Interviewer: A phenylalanine on a helix of the target, a PqqD family protein from Lactobacillales, sits against the CDR3 loop of a 117-residue nanobody. The sequences are these.

Target: MFELLLDTEFLTFSDQAVLVKEGYIFEINETGEEIIRMIIKGNDIDDIKLYLFEKFNVVDKHELDNDVDNFVEFLLKNELARRVL

Starting nanobody: EVQLVESGGGLVQPGGSLRLSCVGSGRTDGIDARGWYRQAPGQEPEFLARITSGGIITYADSVKGRFTISRDLAKSTVYLQMDYLKPEDTAVYYCNADFGKYGVRAWGQGTQVTVSS

Backbone model:
């Protein structure tokens, strides 16, 4: 499971989702926005992958799984999120 | 821990020049492109210039011929050379980095450029 760090803010401006950390802005795409919303709701990565597979009518499950794993990797590497038990 | 830090802004007279720098730190793998934007008070952000990881450069028509984007890969730095500056170039200038692998665009905090007599 994952959670955003306390100093990571998730904001949406009309048509753009962003994460803010220490004044630095990270614009995220639609897939990333959905991943963040599901993390906030307490879903694990398998729930997130299943949800997105169904929501976007994905043809290539392997590509979706890689995209999810890559985005979560970015969050962890940049201390935007952490693993939790 | 990706951080983009702009510098080189300041006050300059019309017709003058400035060189902006954008130093990147942290993990920079997965960057597809670096770019420059500006925003004046009460206005929409304006694209200025972009350089891809493969070295393809694009300029907005409004600055073509006056602005030059370049990079120093060893220093993880992108530059914007601005010549023949005009009062309408007054804005906060931002650099960014597109992380296509991650679906993320990271932004710097901006540097003020003021062109006034």
């Amino acid at each position: 499971m994952f959670e955003l760090l306390l100093d990571t803010e998730f904001l949406t401006f009309s048509d753009q989702a962003v994460l803010v950390k220490e004044g630095y802005i990270f614009e995220i795409n639609e897939t990333g926005e959905e991943i963040i919303r599901m993390i906030i709701k307490g879903n694990d990565i398998d729930d997130i992958k299943l949800y997105l597979f169904e929501k976007f009518n994905v043809v290539d499950k392997h590509e979706l799984d890689n995209d999810v794993d890559n985005f979560v990797e970015f969050l962890l590497k940049n201390e935007l999120a952490r693993r939790v038990l | 821990e990706v951080q983009l830090v702009e510098s080189g802004g300041g006050l300059v007279q019309p017709g003058g020049s400035l060189r902006l720098s954008c130093v990147g730190s942290g993990r920079t793998d997965g960057i597809d492109a670096r770019g420059w934007y500006r925003q004046a008070p009460g206005q929409e952000p304006e694209f200025l210039a972009r350089i891809t990881s493969g070295g393809i450069i694009t300029y907005a028509d409004s600055v073509k011929g006056r602005f030059t984007i370049s990079r120093d890969l060893a220093k993880s730095t992108v530059y914007l050379q601005m010549d023949y500056l005009k009062p309408e170039d007054t804005a906060v200038y931002y650099c960014n980095a597109d992380f296509g692998k991650y679906g993320v665009r990271a932004w710097g905090q901006g540097t003020q450029v003021t062109v006034s007599s």

How do the two fit together?

Designer: The structures are models and the effects on binding are computed from them, so nothing here is measured. Numbering runs sequentially along each chain, without an antibody scheme.

That phenylalanine is target Phe74, which meets binder Phe99, Tyr102 and Val104. Further along, the backbones of binder Gly103, Arg105 and Trp107 hydrogen-bond to those of target Asn29, Glu27 and Ile25, much as neighbouring strands pair. The nanobody's framework also contributes, with Gln3 and Gln109 against target Tyr24. I call the best design so far the template, and each mutant is made from it.

Interviewer: What happens with T52D and S53D in the binder's CDR2?

Designer: They bring a large predicted loss. Neither original residue has a steady contact with the target, and the mutant has no reliable modelled placement. Adjacent carboxylates might disturb the loop, but the contacts offer no explanation.

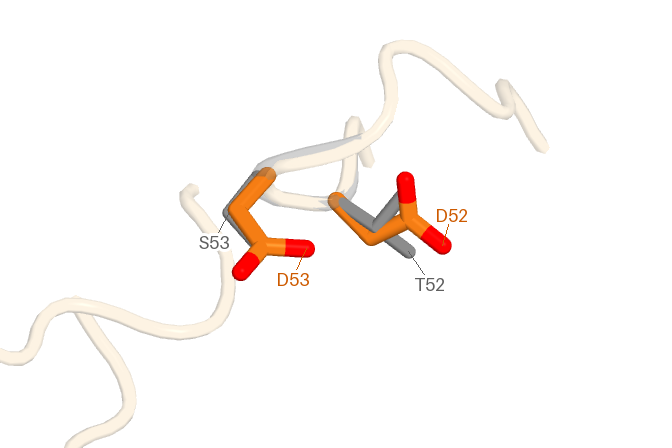
T52D and S53D are overlaid on the template's pose, old side chains gray and new ones orange, with no target residue (blue elsewhere) near enough to draw. Each close-up shows one of several predicted models, with close polar atoms joined by dashes; the text goes by what most predictions agree on, which may be fewer bonds.

Interviewer: And F99W with Y102K, in CDR3?

Designer: That mutant is a far poorer predicted binder, with no dependable pose. In the template, both rings rest on target Phe74, and Tyr102 also meets target Asn70. Tryptophan needs more room and lysine replaces a ring with a flexible, charged chain, so either could disrupt the aromatic cluster.

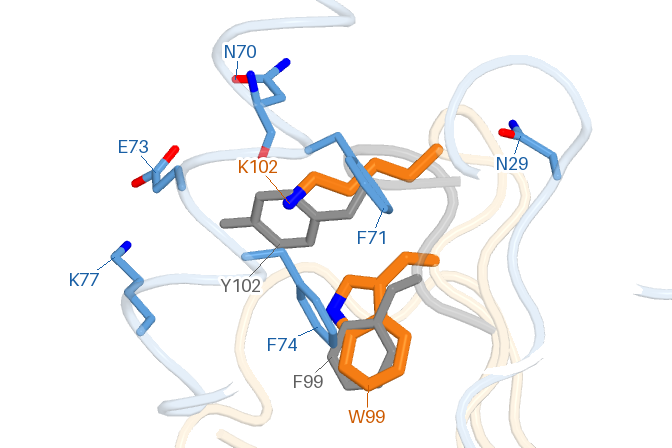
F99W and Y102K are laid onto the template's pose beside target Asn70, Phe71 and Phe74.

Interviewer: How does D29S with Y102V fare?

Designer: The predicted loss is large, and the binding geometry becomes uncertain. Binder Asp29, in CDR1, only grazes target Lys77, so I suspect the change at 102 more. Valine is hydrophobic but probably too short to span target Asn70 and Phe74.

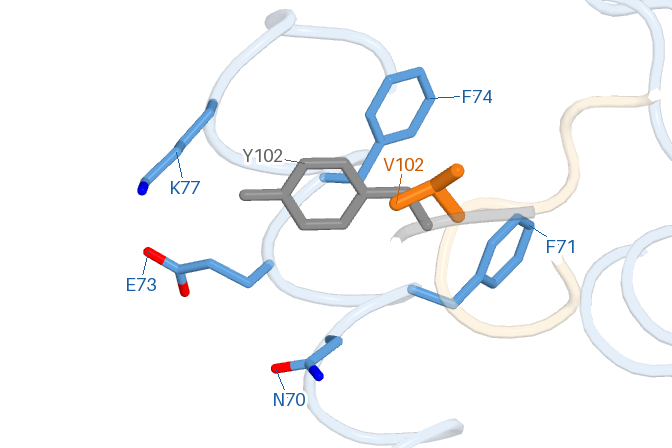
Y102V is shown with target Asn70, Glu73 and Phe74.

Interviewer: What about G103Y and R105K, further along CDR3?

Designer: They also give a large predicted loss, without a convincing pose. The original residues make backbone bonds to target Asn29 and Glu27. Lysine keeps the charge of arginine but lacks its flat guanidinium group, while tyrosine adds a rigid ring. Either might upset the backbone pairing.

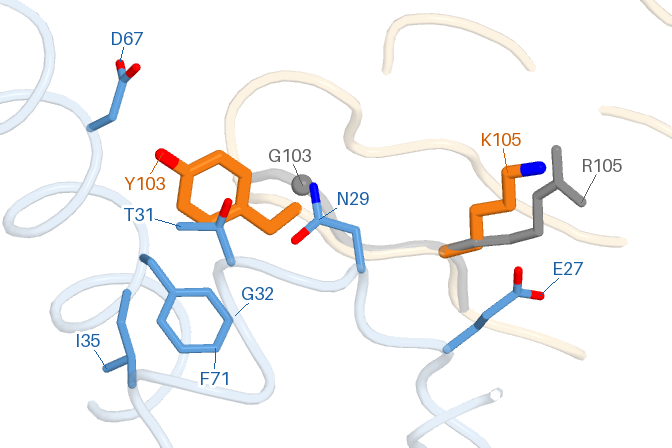
G103Y and R105K appear with target Glu27, Asn29, Asp67 and Phe71.

Interviewer: What do R27N and A33S do in CDR1?

Designer: They make a far better predicted binder, which becomes the template. Binder Arg27 lies against target Lys77, whereas Asn27 only brushes it, so relief of repulsion between positive charges is plausible. Binder Glu1 also gains contact with target Lys21. Position 33 has no steady target contact before or after, though serine could help indirectly.

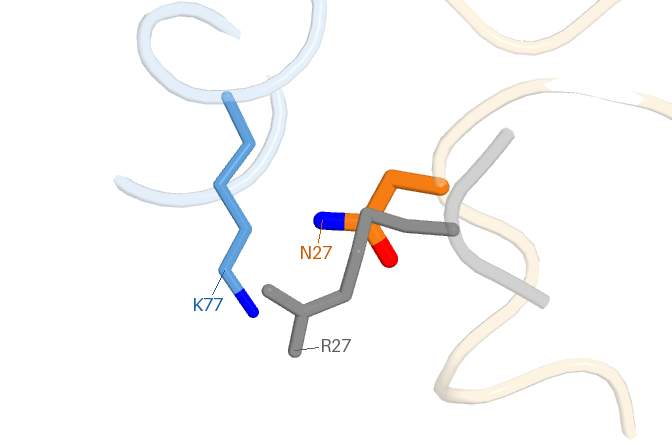
R27N is shown beside target Lys77.

Interviewer: From there, what comes of N27D with Y102D?

Designer: A large predicted loss, and no trustworthy placement. An acid at binder position 27 might seem to suit target Lys77. However, aspartate at 102 removes the ring covering target Phe74, and burying a charge there would probably be costly.

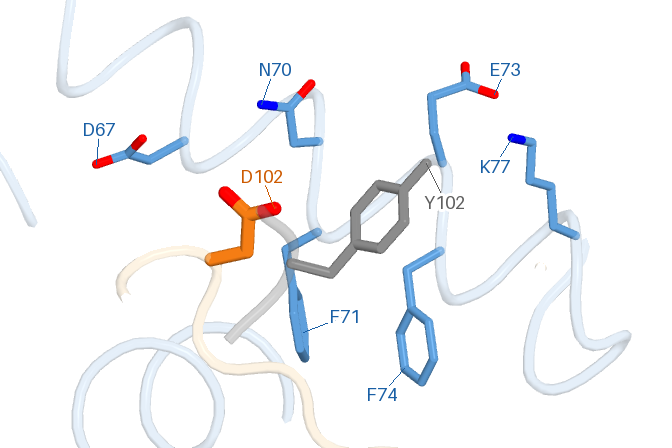
Y102D appears with target Asp67, Asn70, Glu73 and Phe74.

Interviewer: And G103T with R105Y?

Designer: This is a much poorer predicted binder, and its pose is unresolved. In the current template, binder Arg105 forms a salt bridge with target Glu27 as well as their backbone bond. Tyrosine cannot supply that charge, and branched threonine may constrain the backbone facing target Asn29.

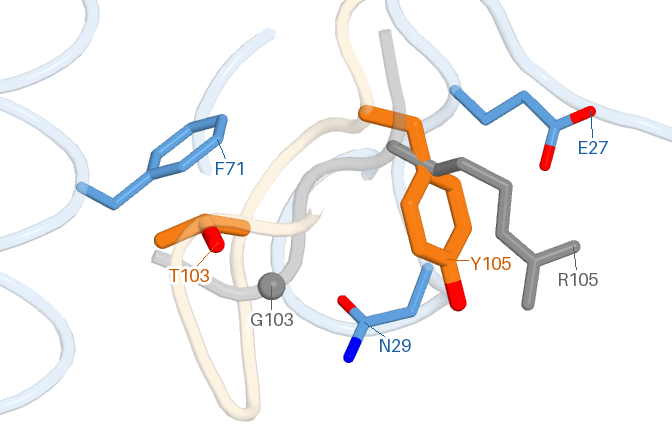
G103T and R105Y are shown with target Glu27, Asn29 and Phe71.

Interviewer: How about N27E with Y102F?

Designer: The pair produces a large predicted loss, with no settled pose. Phenylalanine retains the ring that meets target Asn70 and Phe74, so the missing hydroxyl may matter. Alternatively, glutamate may be unsuitable at binder position 27, where asparagine only skims target Lys77. The contacts don't distinguish these possibilities.

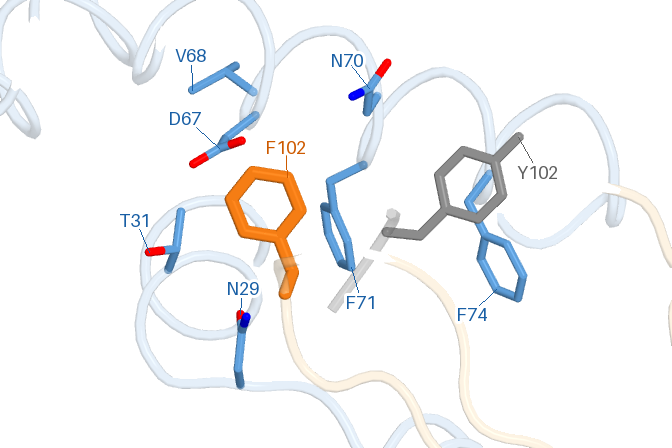
Y102F is overlaid on the template's pose near target Asn70, Phe71 and Phe74.

Interviewer: What is the result of G100K with G103M?

Designer: A predicted gain, and both substitutions enter the template. Binder Met103 trades glycine's backbone bond to target Asn29 for packing against target Asn29, Thr31, Asp67 and Phe71. Its flexible, nonpolar chain seems to fill space that glycine leaves empty. The gain comes even though target Glu27 loses its salt bridge to binder Arg105 and its packing with binder Trp107. Position 100 has no steady target contact either way, so methionine is the likelier cause, although its effect isn't isolated.

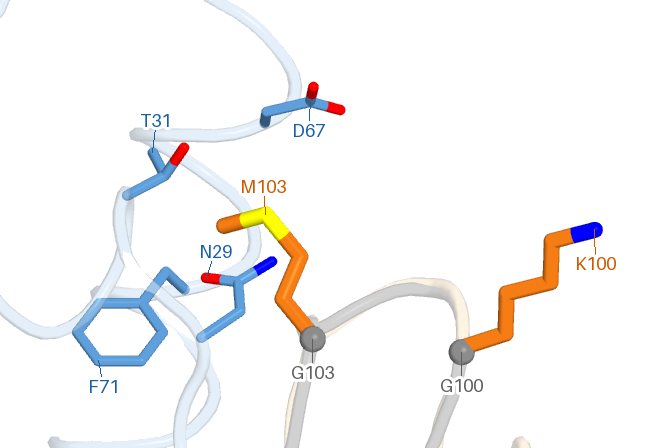
G100K and G103M appear with target Asn29, Thr31, Asp67 and Phe71.

Interviewer: What follows from K101R and V104L?

Designer: Conservative as they look, they yield a far poorer predicted binder that cannot be placed reliably. Binder Val104 nestles among target Phe26, Phe71 and Phe74, where leucine may not fit. Arginine could also alter the contact that binder Lys101 makes with target Asn70.

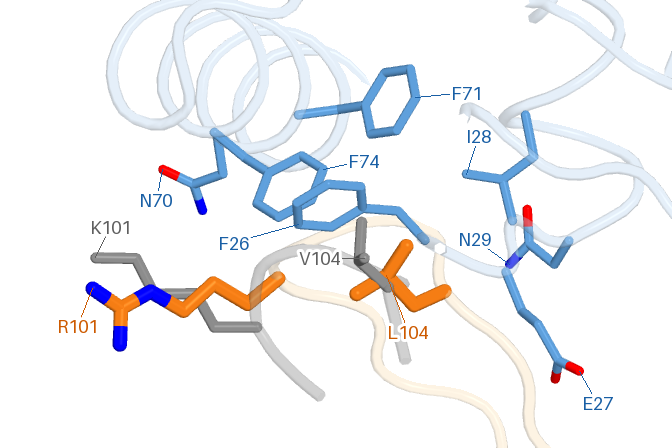
K101R and V104L are shown with target Phe26, Asn70, Phe71 and Phe74.

Interviewer: And F99V together with Y102D?

Designer: The predicted loss is again large. Both binder rings on target Phe74 disappear, and no clear pose remains. A small branched side chain and a short acid probably cannot cover the same nonpolar surface.

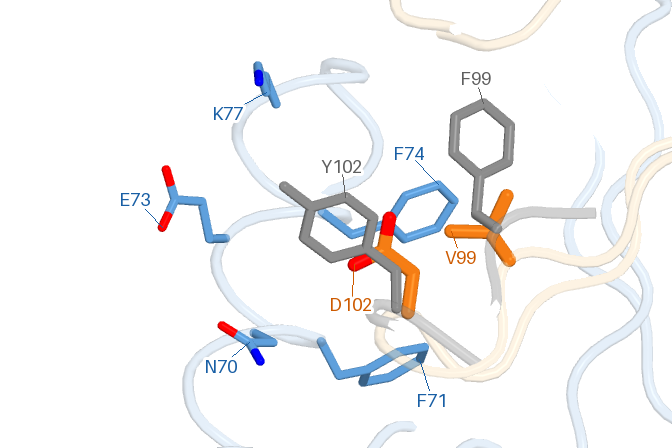
F99V and Y102D appear with target Asn70, Glu73, Phe74 and Lys77.

Interviewer: Where do N27W and V104Y lead?

Designer: To a much poorer predicted binder of uncertain orientation. In this template, binder Asn27 hydrogen-bonds to the backbone of target Lys77, which tryptophan may be unable to reproduce. Tyrosine at 104 probably crowds the target phenylalanines that surround the compact valine.

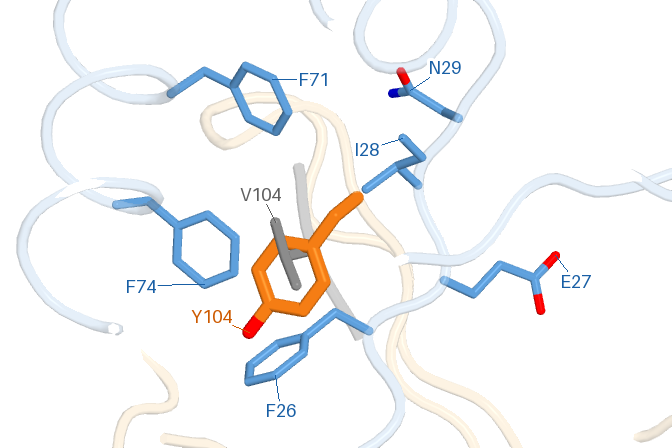
V104Y is shown among target Phe26, Phe71 and Phe74.

Interviewer: What about N27R and M103G, which restore two starting residues?

Designer: That gives a predicted loss, so the template stands. Binder Arg27 gives up asparagine's hydrogen bond and again presses a positive charge against target Lys77. Gly103 recovers its backbone bond to target Asn29 but loses all of methionine's packing. Elsewhere, binder Trp107 regains packing with target Glu27, while binder Glu1 leaves target Lys21. Since Ser33 and Lys100 remain, this suggests that Asn27, Met103 or both contribute to the earlier gains.

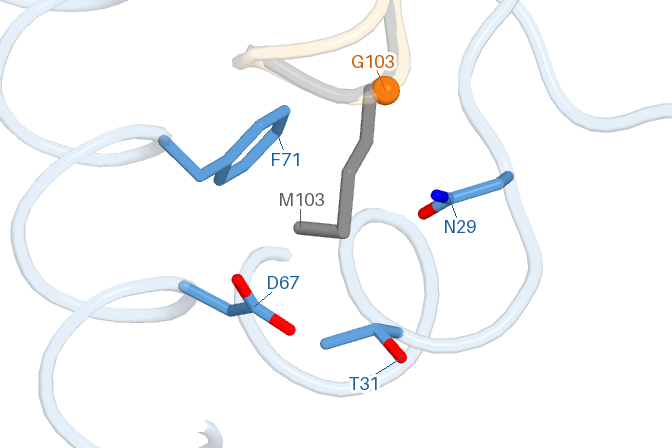
M103G appears with target Asn29, Thr31, Asp67 and Phe71.

Interviewer: How does F99N with Y102H compare?

Designer: It is a far poorer predicted binder and lacks a credible pose. Histidine keeps a ring, but both replacements are smaller and more polar than the originals, which probably makes them poor partners for target Phe74.

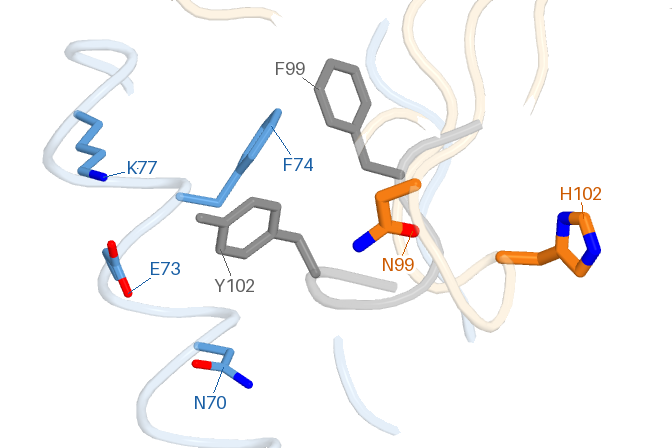
F99N and Y102H are laid onto the template's pose beside target Asn70, Glu73, Phe74 and Lys77.

Interviewer: And F99V with Y102M?

Designer: A large predicted loss results, with the placement undetermined. Both replacements are nonpolar, so hydrophobicity alone seems insufficient around target Phe74. The broad, flat shape of one or both original rings probably matters.

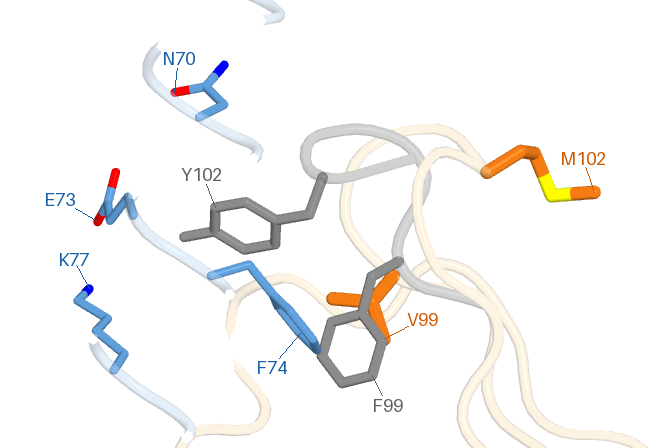
F99V and Y102M are overlaid on the template's pose near target Asn70 and Phe74.

Interviewer: What do K101Y and A106P do?

Designer: They cause a large predicted loss and leave no well-defined complex. Binder Lys101 lies against target Asn70, and binder Ala106 against target Phe26. Proline could distort the stretch between binder Arg105 and Trp107 that pairs with the target's backbone, though the tyrosine may share the blame.

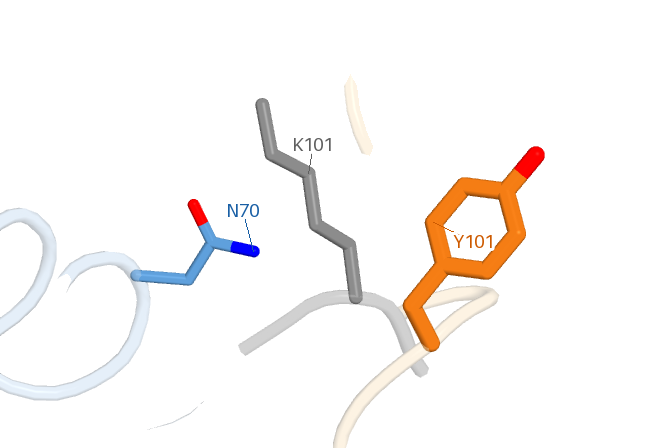
K101Y is laid onto the template's pose next to target Asn70.

Interviewer: What happens with S53D and G54D in CDR2?

Designer: The mutant is a better predicted binder and becomes the template. Neither position touches the target steadily before or after, so the contacts don't account for it. S53D also occurs in the unfavorable pair with T52D, which hints that Asp52 is the problem there, although the templates differ.

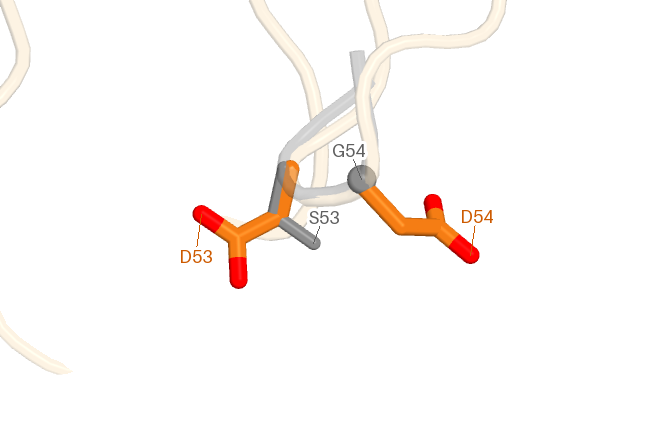
S53D and G54D are shown with no target residue close enough to draw.

Interviewer: And K101D with R105H?

Designer: That pair brings a large predicted loss, with no secure pose. Aspartate shortens the side chain resting on target Asn70, and histidine shortens the one along target Glu27. Removing positive charge may also be unfavorable at a site with so many acidic residues.

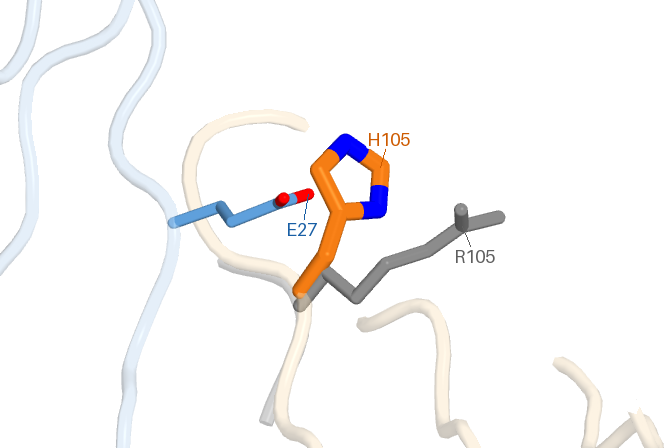
R105H appears beside target Glu27.

Interviewer: Which design comes out best overall?

Designer: The one carrying R27N, A33S, S53D, G54D, G100K and G103M. It is a far better predicted binder than the starting nanobody, and its interface is modelled with confidence.

Final nanobody: EVQLVESGGGLVQPGGSLRLSCVGSGNTDGIDSRGWYRQAPGQEPEFLARITDDGIITYADSVKGRFTISRDLAKSTVYLQMDYLKPEDTAVYYCNADFKKYMVRAWGQGTQVTVSS

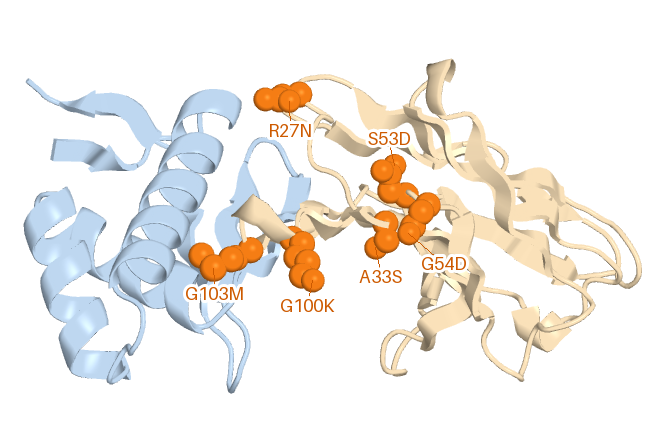
The final complex has the target in pale blue and the binder in pale orange, with side chains that differ from the start as orange spheres.

Interviewer: So what does this target want from a binder?

Designer: The predictions favor a CDR3 shaped to the target's Phe26, Phe71 and Phe74. On the binder, that means aromatic Phe99 and Tyr102, compact Val104 and a flexible, nonpolar methionine at 103. They also favor keeping the long, positive Lys101 and Arg105, small Ala106, and Trp107, preserving the backbone pairing with target Glu27 and Ile25. At the rim, a small neutral residue such as binder Asn27 appears to suit target Lys77. The aspartates at binder positions 53 and 54 are favored together, for no evident structural reason.

The predictions argue against stripping the binder's rings from target Phe74, enlarging Val104, putting proline in the paired stretch, or setting a positive charge against target Lys77. Because the substitutions all come in pairs, each single-position preference is an inference. The most consistent is to keep binder Tyr102, since every mutant that replaces it shows a large predicted loss.